Designing a minibinder for a Halorientalis NAD-binding protein

The target is an NAD-binding protein from Halorientalis, possibly a single domain of it: MTLVKKGRPSLGCSGDSPTVVVVGRRAAKALAVHLDETTTVRYASSDQQLVRQATNAGLDAGCVDETDAGSLCPVTEHADAAVVVFDSNRSTLLTAQLLRVCCNVEDVFATVTEPAHVDAFEGTGIRLLDTQSWLAGIVREELALSAVDA

The starting binder is a 91-residue minibinder: PSEEEERKREKTEMDKRSIRNYLRIKRFLKEKMRRKRERGEEISEDEEEFVQDILDFIDQQIEKLSKEILELSGGEEREVVDEFLEEMRAD

A model of the two together, with the target as the first chain:
């Protein structure tokens, strides 16, 4: 059992099956590094330099074509969840749909940066992460703390 | 059969499965947009352009995979590919 990562007690031999696959580019890599502190993560990207950087940082990382189910499904095999983080909402929706529909990943999360595109995810089975609202909340808390007199 | 022939068969079956999944995604998006219009919900220009961009990309992927299937199968899968392309172009 890894003290840093959440795991089931019987995982000593299951080795290469991630709990979460994170797909994307630079922001996805940053997320994968943080998630890897508490769970078994695989990072997947079409950017070979980012994959090398992730591997050098100790992540289980692999190169994929995020537009090709044949490339995506092997890296998400047996994963409990996938998180899709791209700068482009088209890439995010399509890759998330490929993972959900083609690779049968049970839980697919995606980040969306434009409110006008949120409705396109409705009914797809993809769970949206409202990272901007959460970040705004953190900033508001920090501003309130700064306003407090000693 | 040789290892190469087996590999081609496996890739061909993967490609067919991918096309079927793309067609399913396309049907979901088109049906969702149709239902919004029937309910009288307004669809913004941004949402409509976004969905259309995705549908166009799906069509490009189906055409790419269809070409690969015909190349790998030596034309033996022509009837299946024709069915895929017919469904892709259907309203």
């Amino acid at each position: 059992m890894t003290l840093v990562k959440k795991g089931r007690p019987s995982l000593g031999c299951s080795g290469d099956s991630p709990t979460v696959v994170v797909v994307g580019r630079r922001a996805a890599k940053a997320l994968a590094v943080h998630l890897d502190e508490t769970t078994t993560v695989r990072y997947a990207s079409s950017d070979q330099q980012l994959v090398r950087q992730a591997t050098n940082a100790g992540l289980d990382a692999g190169c994929v074509d995020e537009t090709d189910a044949g490339s995506l499904c092997p890296v998400t095999e047996h994963a409990d969840a996938a998180v899709v983080v791209f700068d482009s909402n088209r890439s995010t929706l399509l890759t998330a749909q490929l993972l959900r529909v083609c690779c049968n990943v049970e839980d697919v999360f995606a980040t969306v940066t434009e409110p006008a595109h949120v409705d396109a995810f409705e009914g797809t089975g993809i769970r949206l992460l409202d990272t901007q609202s959460w970040l705004a909340g953190i900033v508001r808390e920090e501003l309130a703390l700064s306003a407090v007199d000693a | 059969p040789s290892e190469e022939e087996e590999r081609k068969r496996e890739k061909t079956e993967m490609d067919k499965r991918s096309i079927r999944n793309y067609l399913r995604i396309k049907r979901f998006l088109k049906e969702k947009m149709r239902r919004k219009r029937e309910r009288g919900e307004e669809i913004s220009e941004d949402e409509e352009e976004f969905v259309q961009d995705i549908l166009d990309f799906i069509d490009q992927q189906i055409e790419k995979l269809s070409k690969e299937i015909l190349e790998l199968s030596g034309g033996e899968e022509r009837e299946v590919v024709d069915e895929f392309l017919e469904e892709m172009r259907a309203d």

The site is a mostly helical patch of the target, with hydrophobic L93, L94, L98, V101 and F121 alongside charged R90 and D119. The binder meets it with two helices, the first contributing N21, Y22, I25 and K32, the second D46, E47, F50, D53, I54, F57 and I58. All structures and binding changes here are computed by a model, not measured.

Each variant is built on the running best, initially the starting design, and its substitutions carry forward only if it comes out ahead.

Carrying N to D at position 21 and E to V at position 47, the binder is predicted to bind worse than the running best. N21 rests against the target's C102, and E47 sits beside the target's D119. Valine removes that pairing of like charges, yet the model cannot place the variant reliably, so neither new side chain can be judged.

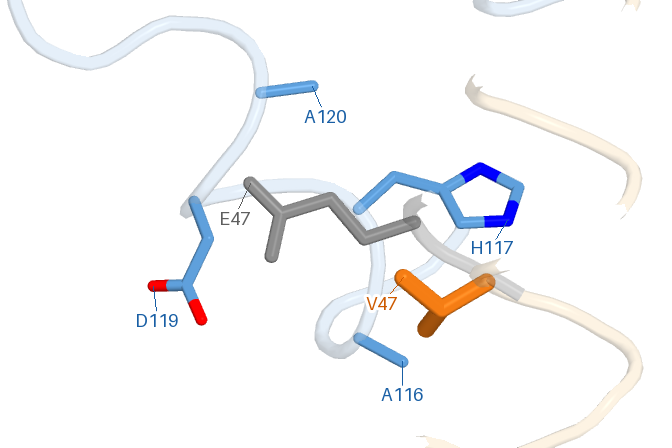
E to V at position 47 near target A116, H117, D119 and A120, with the old side chain gray, the new one orange and target residues blue. The close-ups each come from a single predicted structure, whose polar contacts are dashed; the text counts only contacts that most of the models share.

Under K to D at position 36 and D to A at position 53, predicted affinity moves downward. K36 only grazes the target's D119, but D53 forms a salt bridge with its R90. The pose becomes uncertain, plausibly because alanine cannot pair with arginine.

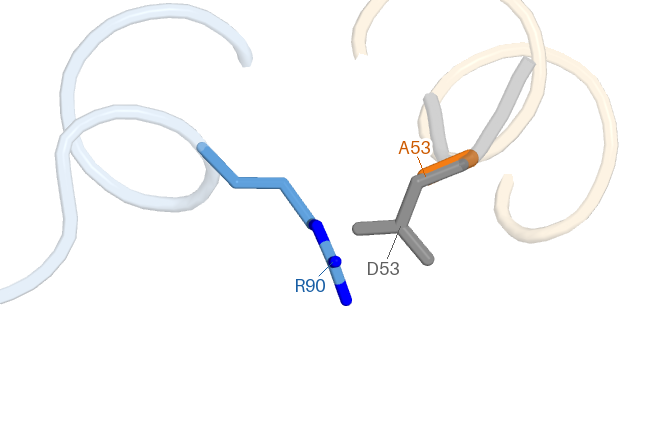
D to A at position 53, beside target R90.

Our model suggests that S to E at position 18, E to I at position 47 and D to Q at position 53 together hinder recognition of the target. Binder S18 has no steady contact to lose. Glutamine can hydrogen-bond but lacks the charge that suits the target's R90, which may contribute to the unresolved placement.

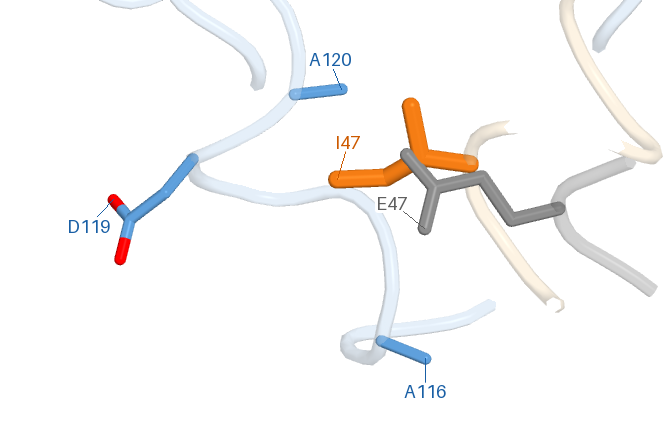
E to I at position 47, near target A116, D119 and A120.

With I to L at position 25 and K to Y at position 32, the binder is expected to bind worse. I25 nestles among the target's Q97, L98 and V101, while K32 hydrogen-bonds to the backbone of its D119. Leucine branches differently and tyrosine adds a bulky ring, but without a dependable pose either could be responsible.

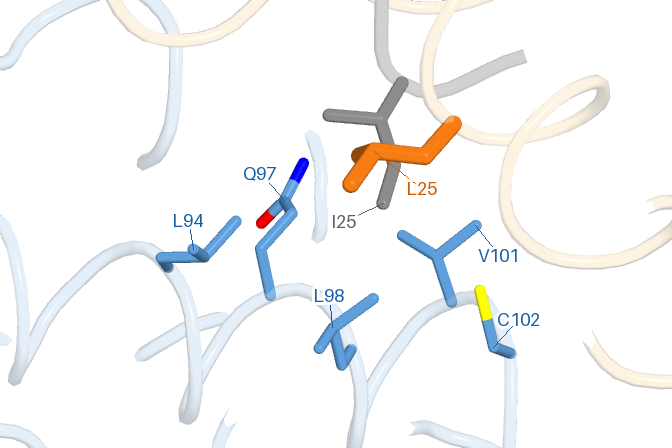
I to L at position 25, among target L94, Q97, L98, V101 and C102.

Modelled affinity falls under R to E at position 24 and D to T at position 53. R24 only brushes the target's V101, so the more evident sacrifice is the salt bridge to R90, which neutral threonine cannot make. No clear binding arrangement emerges.

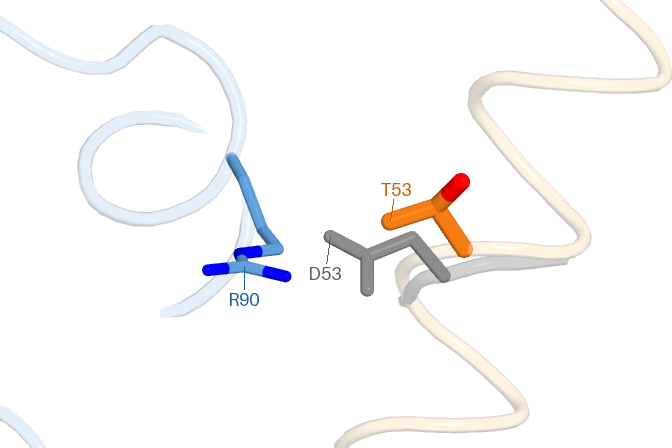
D to T at position 53, beside target R90.

The model suggests that F to L at position 50 and F to S at position 57 hinder recognition. F50 fills a pocket formed by the target's N89, R90, L93, H117, A120 and F121, and F57 covers its L94. Removing both rings probably leaves too little hydrophobic surface buried, and the placement becomes doubtful.

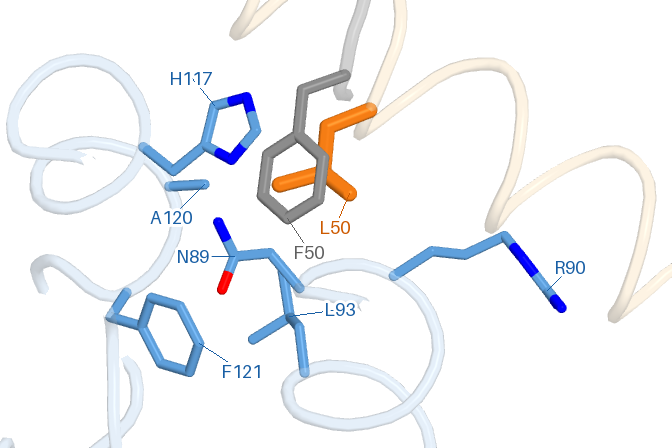
F to L at position 50, amid target N89, R90, L93, H117, A120 and F121.

Carrying K to Y at position 32 and D to Q at position 53, the binder is computed to bind worse. These replace the side chains that bond to the target's D119 backbone and R90. Both recur with a new partner, and again the pose is unreliable, so their effects remain entangled.

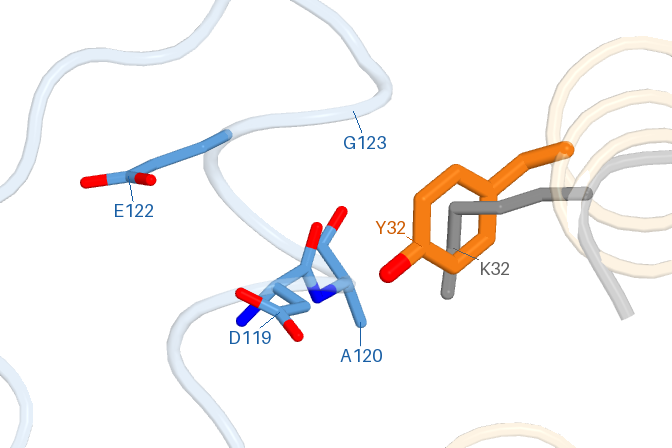
K to Y at position 32, near target D119, A120, E122 and G123.

Under K to V at position 36, F to V at position 50 and I to L at position 54, predicted affinity drops. I54 lies against the target's R90 and L93, next to F50. The variant finds no convincing fit, perhaps because valine is too small for the phenylalanine's pocket.

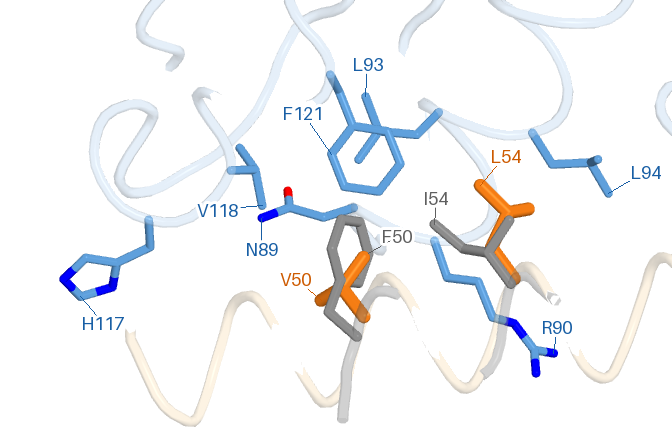
F to V at position 50 and I to L at position 54, near target N89, R90, L93, L94, H117 and F121.

Our model suggests that Y to N at position 22 and K to Y at position 64 impair recognition. Y22 hydrogen-bonds to the backbone of the target's T67 and leans on its L94, whereas K64 makes no lasting contact. The pose is unsettled, and small, polar asparagine is plausibly a poor neighbor for L94.

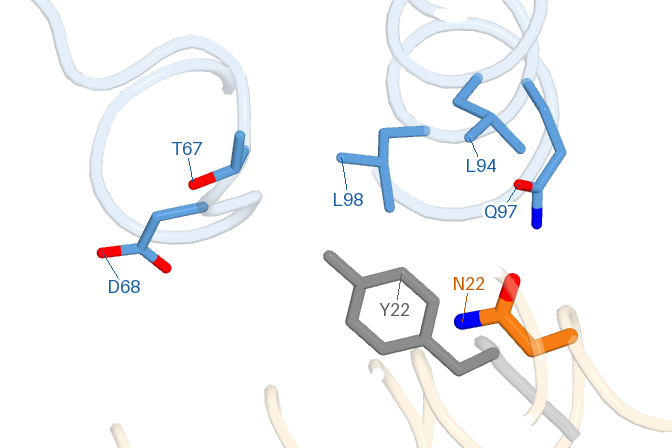
Y to N at position 22, near target T67, D68, L94, Q97 and L98.

With S to L at position 18, E to Y at position 47 and D to Y at position 53, predicted binding is weaker than the running best's. Tyrosines replace the acids facing the target's D119 and R90. The model cannot dock the result with confidence, so the added bulk apparently fails to replace the salt bridge.

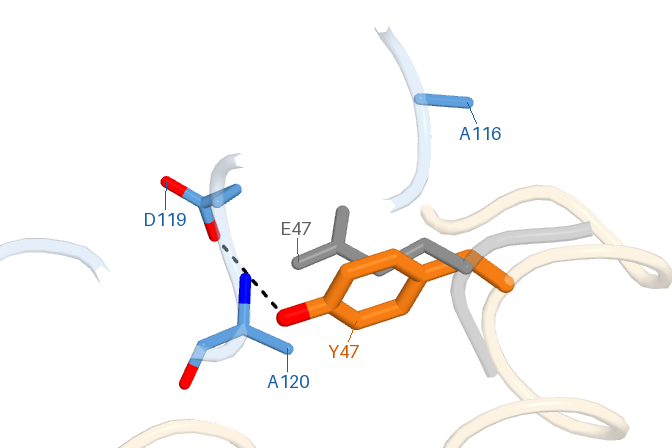
E to Y at position 47, near target A116, D119 and A120.

Computed affinity declines under K to M at position 32 and E to R at position 47. Methionine gives up the hydrogen bond to the target's D119, while arginine offers that residue an opposite charge. The pairing looks sensible, but no trustworthy pose results, and the contacts do not explain why.

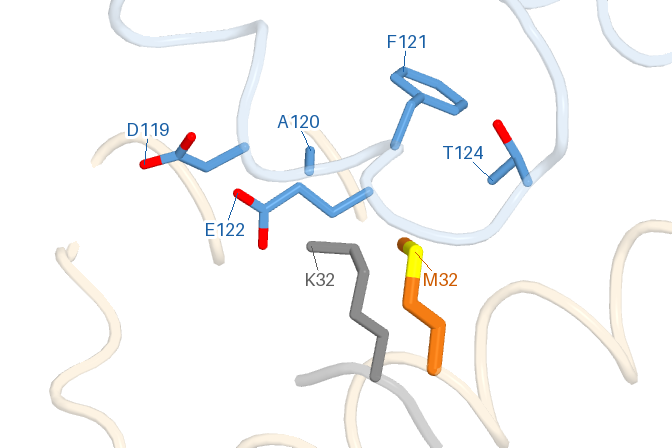
K to M at position 32, near target D119, A120, F121, E122 and T124.

The model indicates that K to N at position 11, K to M at position 32 and D to W at position 53 hinder recognition. Binder K11 has no stable contact. The other two substitutions remove polar links to the target's D119 and R90, and the binder's position is left in doubt.

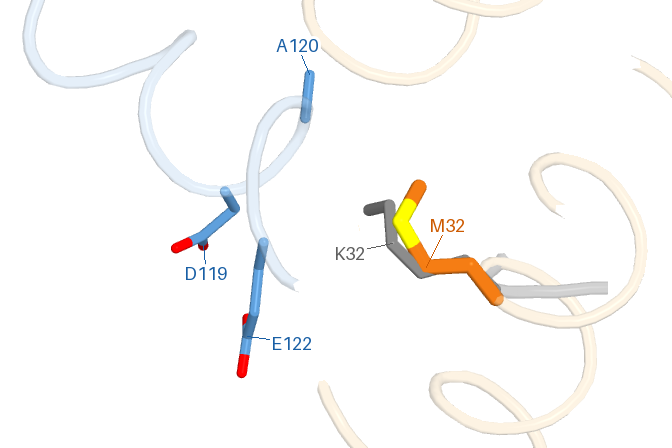
K to M at position 32, beside target D119, A120 and E122.

Carrying Y to Q at position 22, K to A at position 32 and D to F at position 53, the binder is predicted to bind worse. The side chains bonding to the target's T67, D119 and R90 all change at once. With no firm pose, the loss cannot be apportioned.

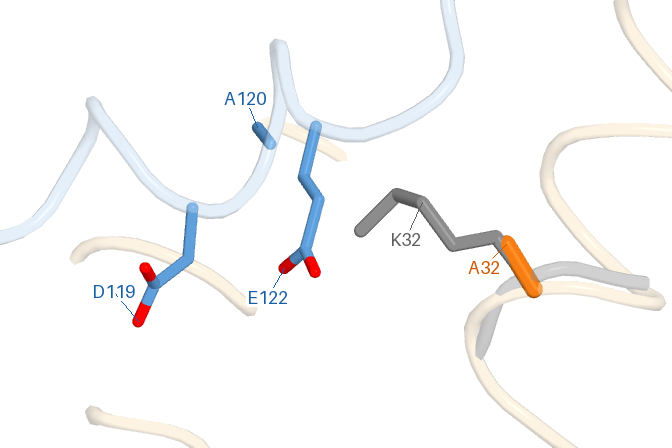
K to A at position 32, overlaid on the earlier design's pose near target D119, A120 and E122.

Under Y to F at position 22 and D to F at position 46, expected affinity goes down. The first removes the hydroxyl available to the target's T67, and the second puts a large ring where D46 meets its A116. Crowding there is conceivable, but the placement is too uncertain to tell.

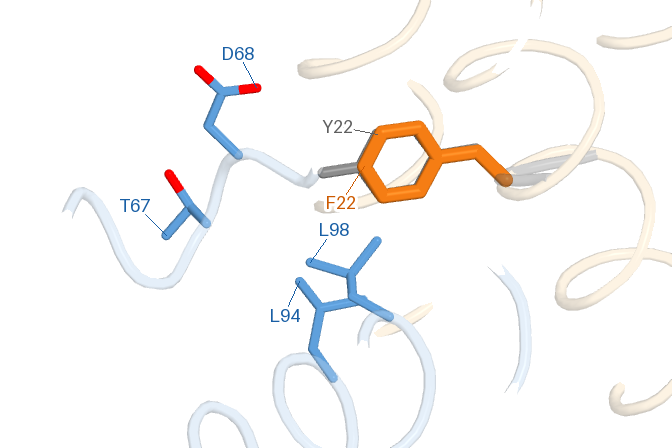
Y to F at position 22, overlaid on the earlier design's pose near target T67, D68, L94 and L98.

Our model suggests that I to P at position 25 and D to N at position 53 weaken recognition. Proline tends to disrupt helices, here just where the binder meets the target's L98 and V101. Asparagine keeps aspartate's shape but not its attraction to R90. Either could explain the poorly defined pose.

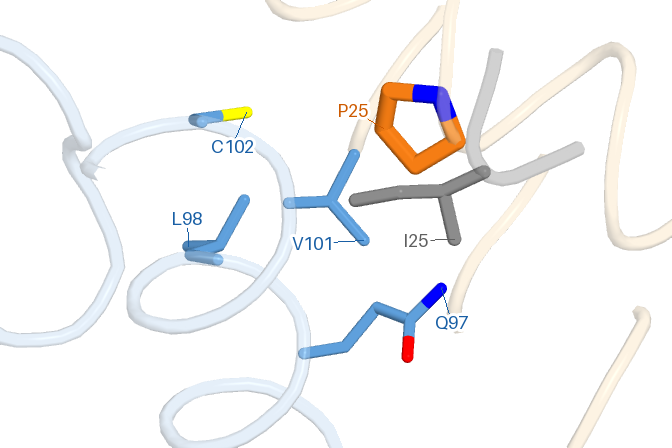
I to P at position 25, facing target Q97, L98, V101 and C102.

Carrying N to D at position 21, Y to L at position 22 and D to A at position 46, the binder is predicted to bind far better, and this becomes the running best. D21 keeps contact with the target's C102 and adds A69. L22 retains L94 but gives up the hydrogen bond to T67, which now bonds with binder Q61. A46 only skims the target's A116 and H117.

Elsewhere, binder L29 gains the target's L93, and K32 trades its resting contact with A120 for T124, hydrogen-bonding now to the A120 backbone. Smaller side chains at 22 and 46 may let the helices settle differently, though no substitution can be credited alone. D21 also appeared in a losing variant.

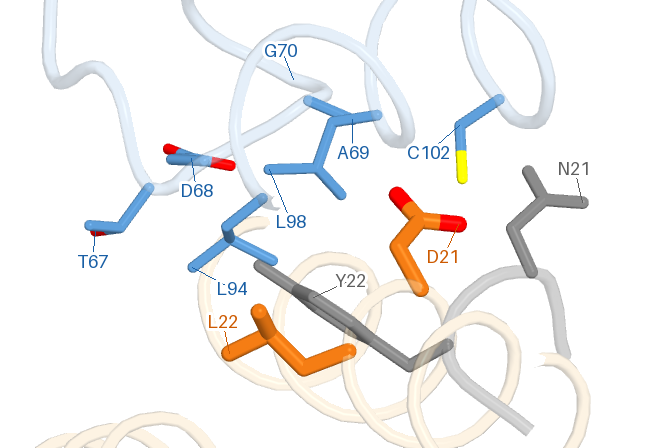
N to D at position 21 and Y to L at position 22, near target T67, D68, A69, L94, L98 and C102.

Under R to N at position 24, K to M at position 32 and D to G at position 53, predicted affinity falls sharply. In the running best, these residues engage the target's V101, A120 and T124, and R90, respectively. Glycine both removes the salt bridge and tends to loosen helices, which may help explain why no credible pose remains.

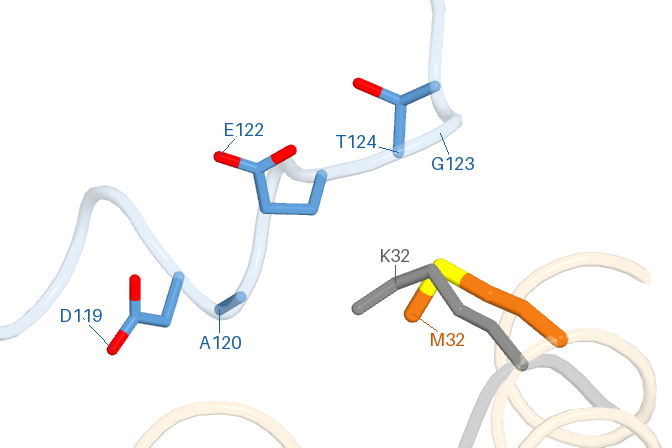
K to M at position 32, near target D119, A120, E122, G123 and T124.

Our model suggests that S to N at position 18 and K to I at position 32 enhance recognition, and both carry forward. S18 only grazes the target's T67 and D68, whereas N18 sits against D68. I32 forgoes the backbone hydrogen bond and lies against the target's G123 and T124, while binder F28 gains V101. That bond thus seems dispensable, and a compact hydrophobic side chain may suit this loop, though the two substitutions share the gain.

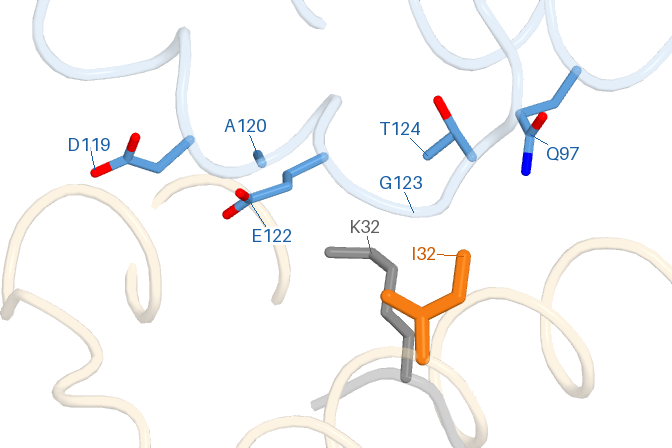
K to I at position 32, near target Q97, D119, A120, E122, G123 and T124.

This last variant is the overall best, with a confidently modelled interface and far better predicted binding than the start: PSEEEERKREKTEMDKRNIRDLLRIKRFLKEIMRRKRERGEEISEAEEEFVQDILDFIDQQIEKLSKEILELSGGEEREVVDEFLEEMRAD

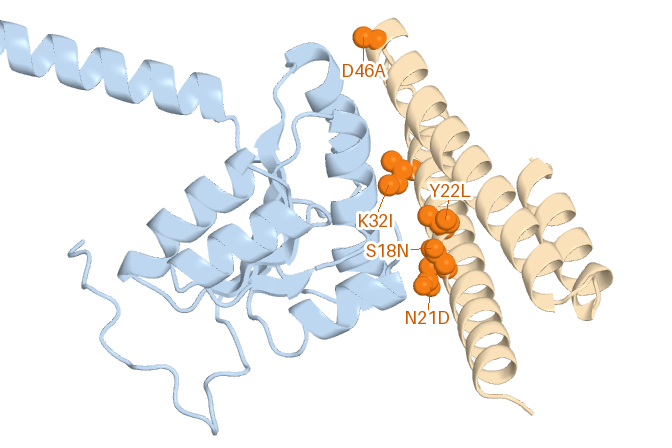
The final complex, with the target pale blue, the binder pale orange and side chains that differ from the start as orange spheres.

The predictions favor a hydrophobic face spread over both binder helices. F50 fills the pocket between the target's L93, H117 and F121. L22, L29, I54, F57 and I58 cover its L93 and L94, while I25 and F28 meet Q97 and V101. At the edges, the favored combination has polar N18 and D21 by the target's D68 and A69, small A46, and I32 against the G123 and T124 loop. Binder K36 now supplies a hydrogen bond to the D119 backbone.

They also favor an aspartate at binder position 53, paired with the target's R90, since every variant replacing it lost ground. Changes to avoid include shrinking F50, putting proline at 25 and making position 22 small and polar. Binder E47 and E41 remain near like charges on the target's D119 and E122, yet no variant replacing E47 came out ahead. Because substitutions always came in groups, these preferences are inferences from combinations.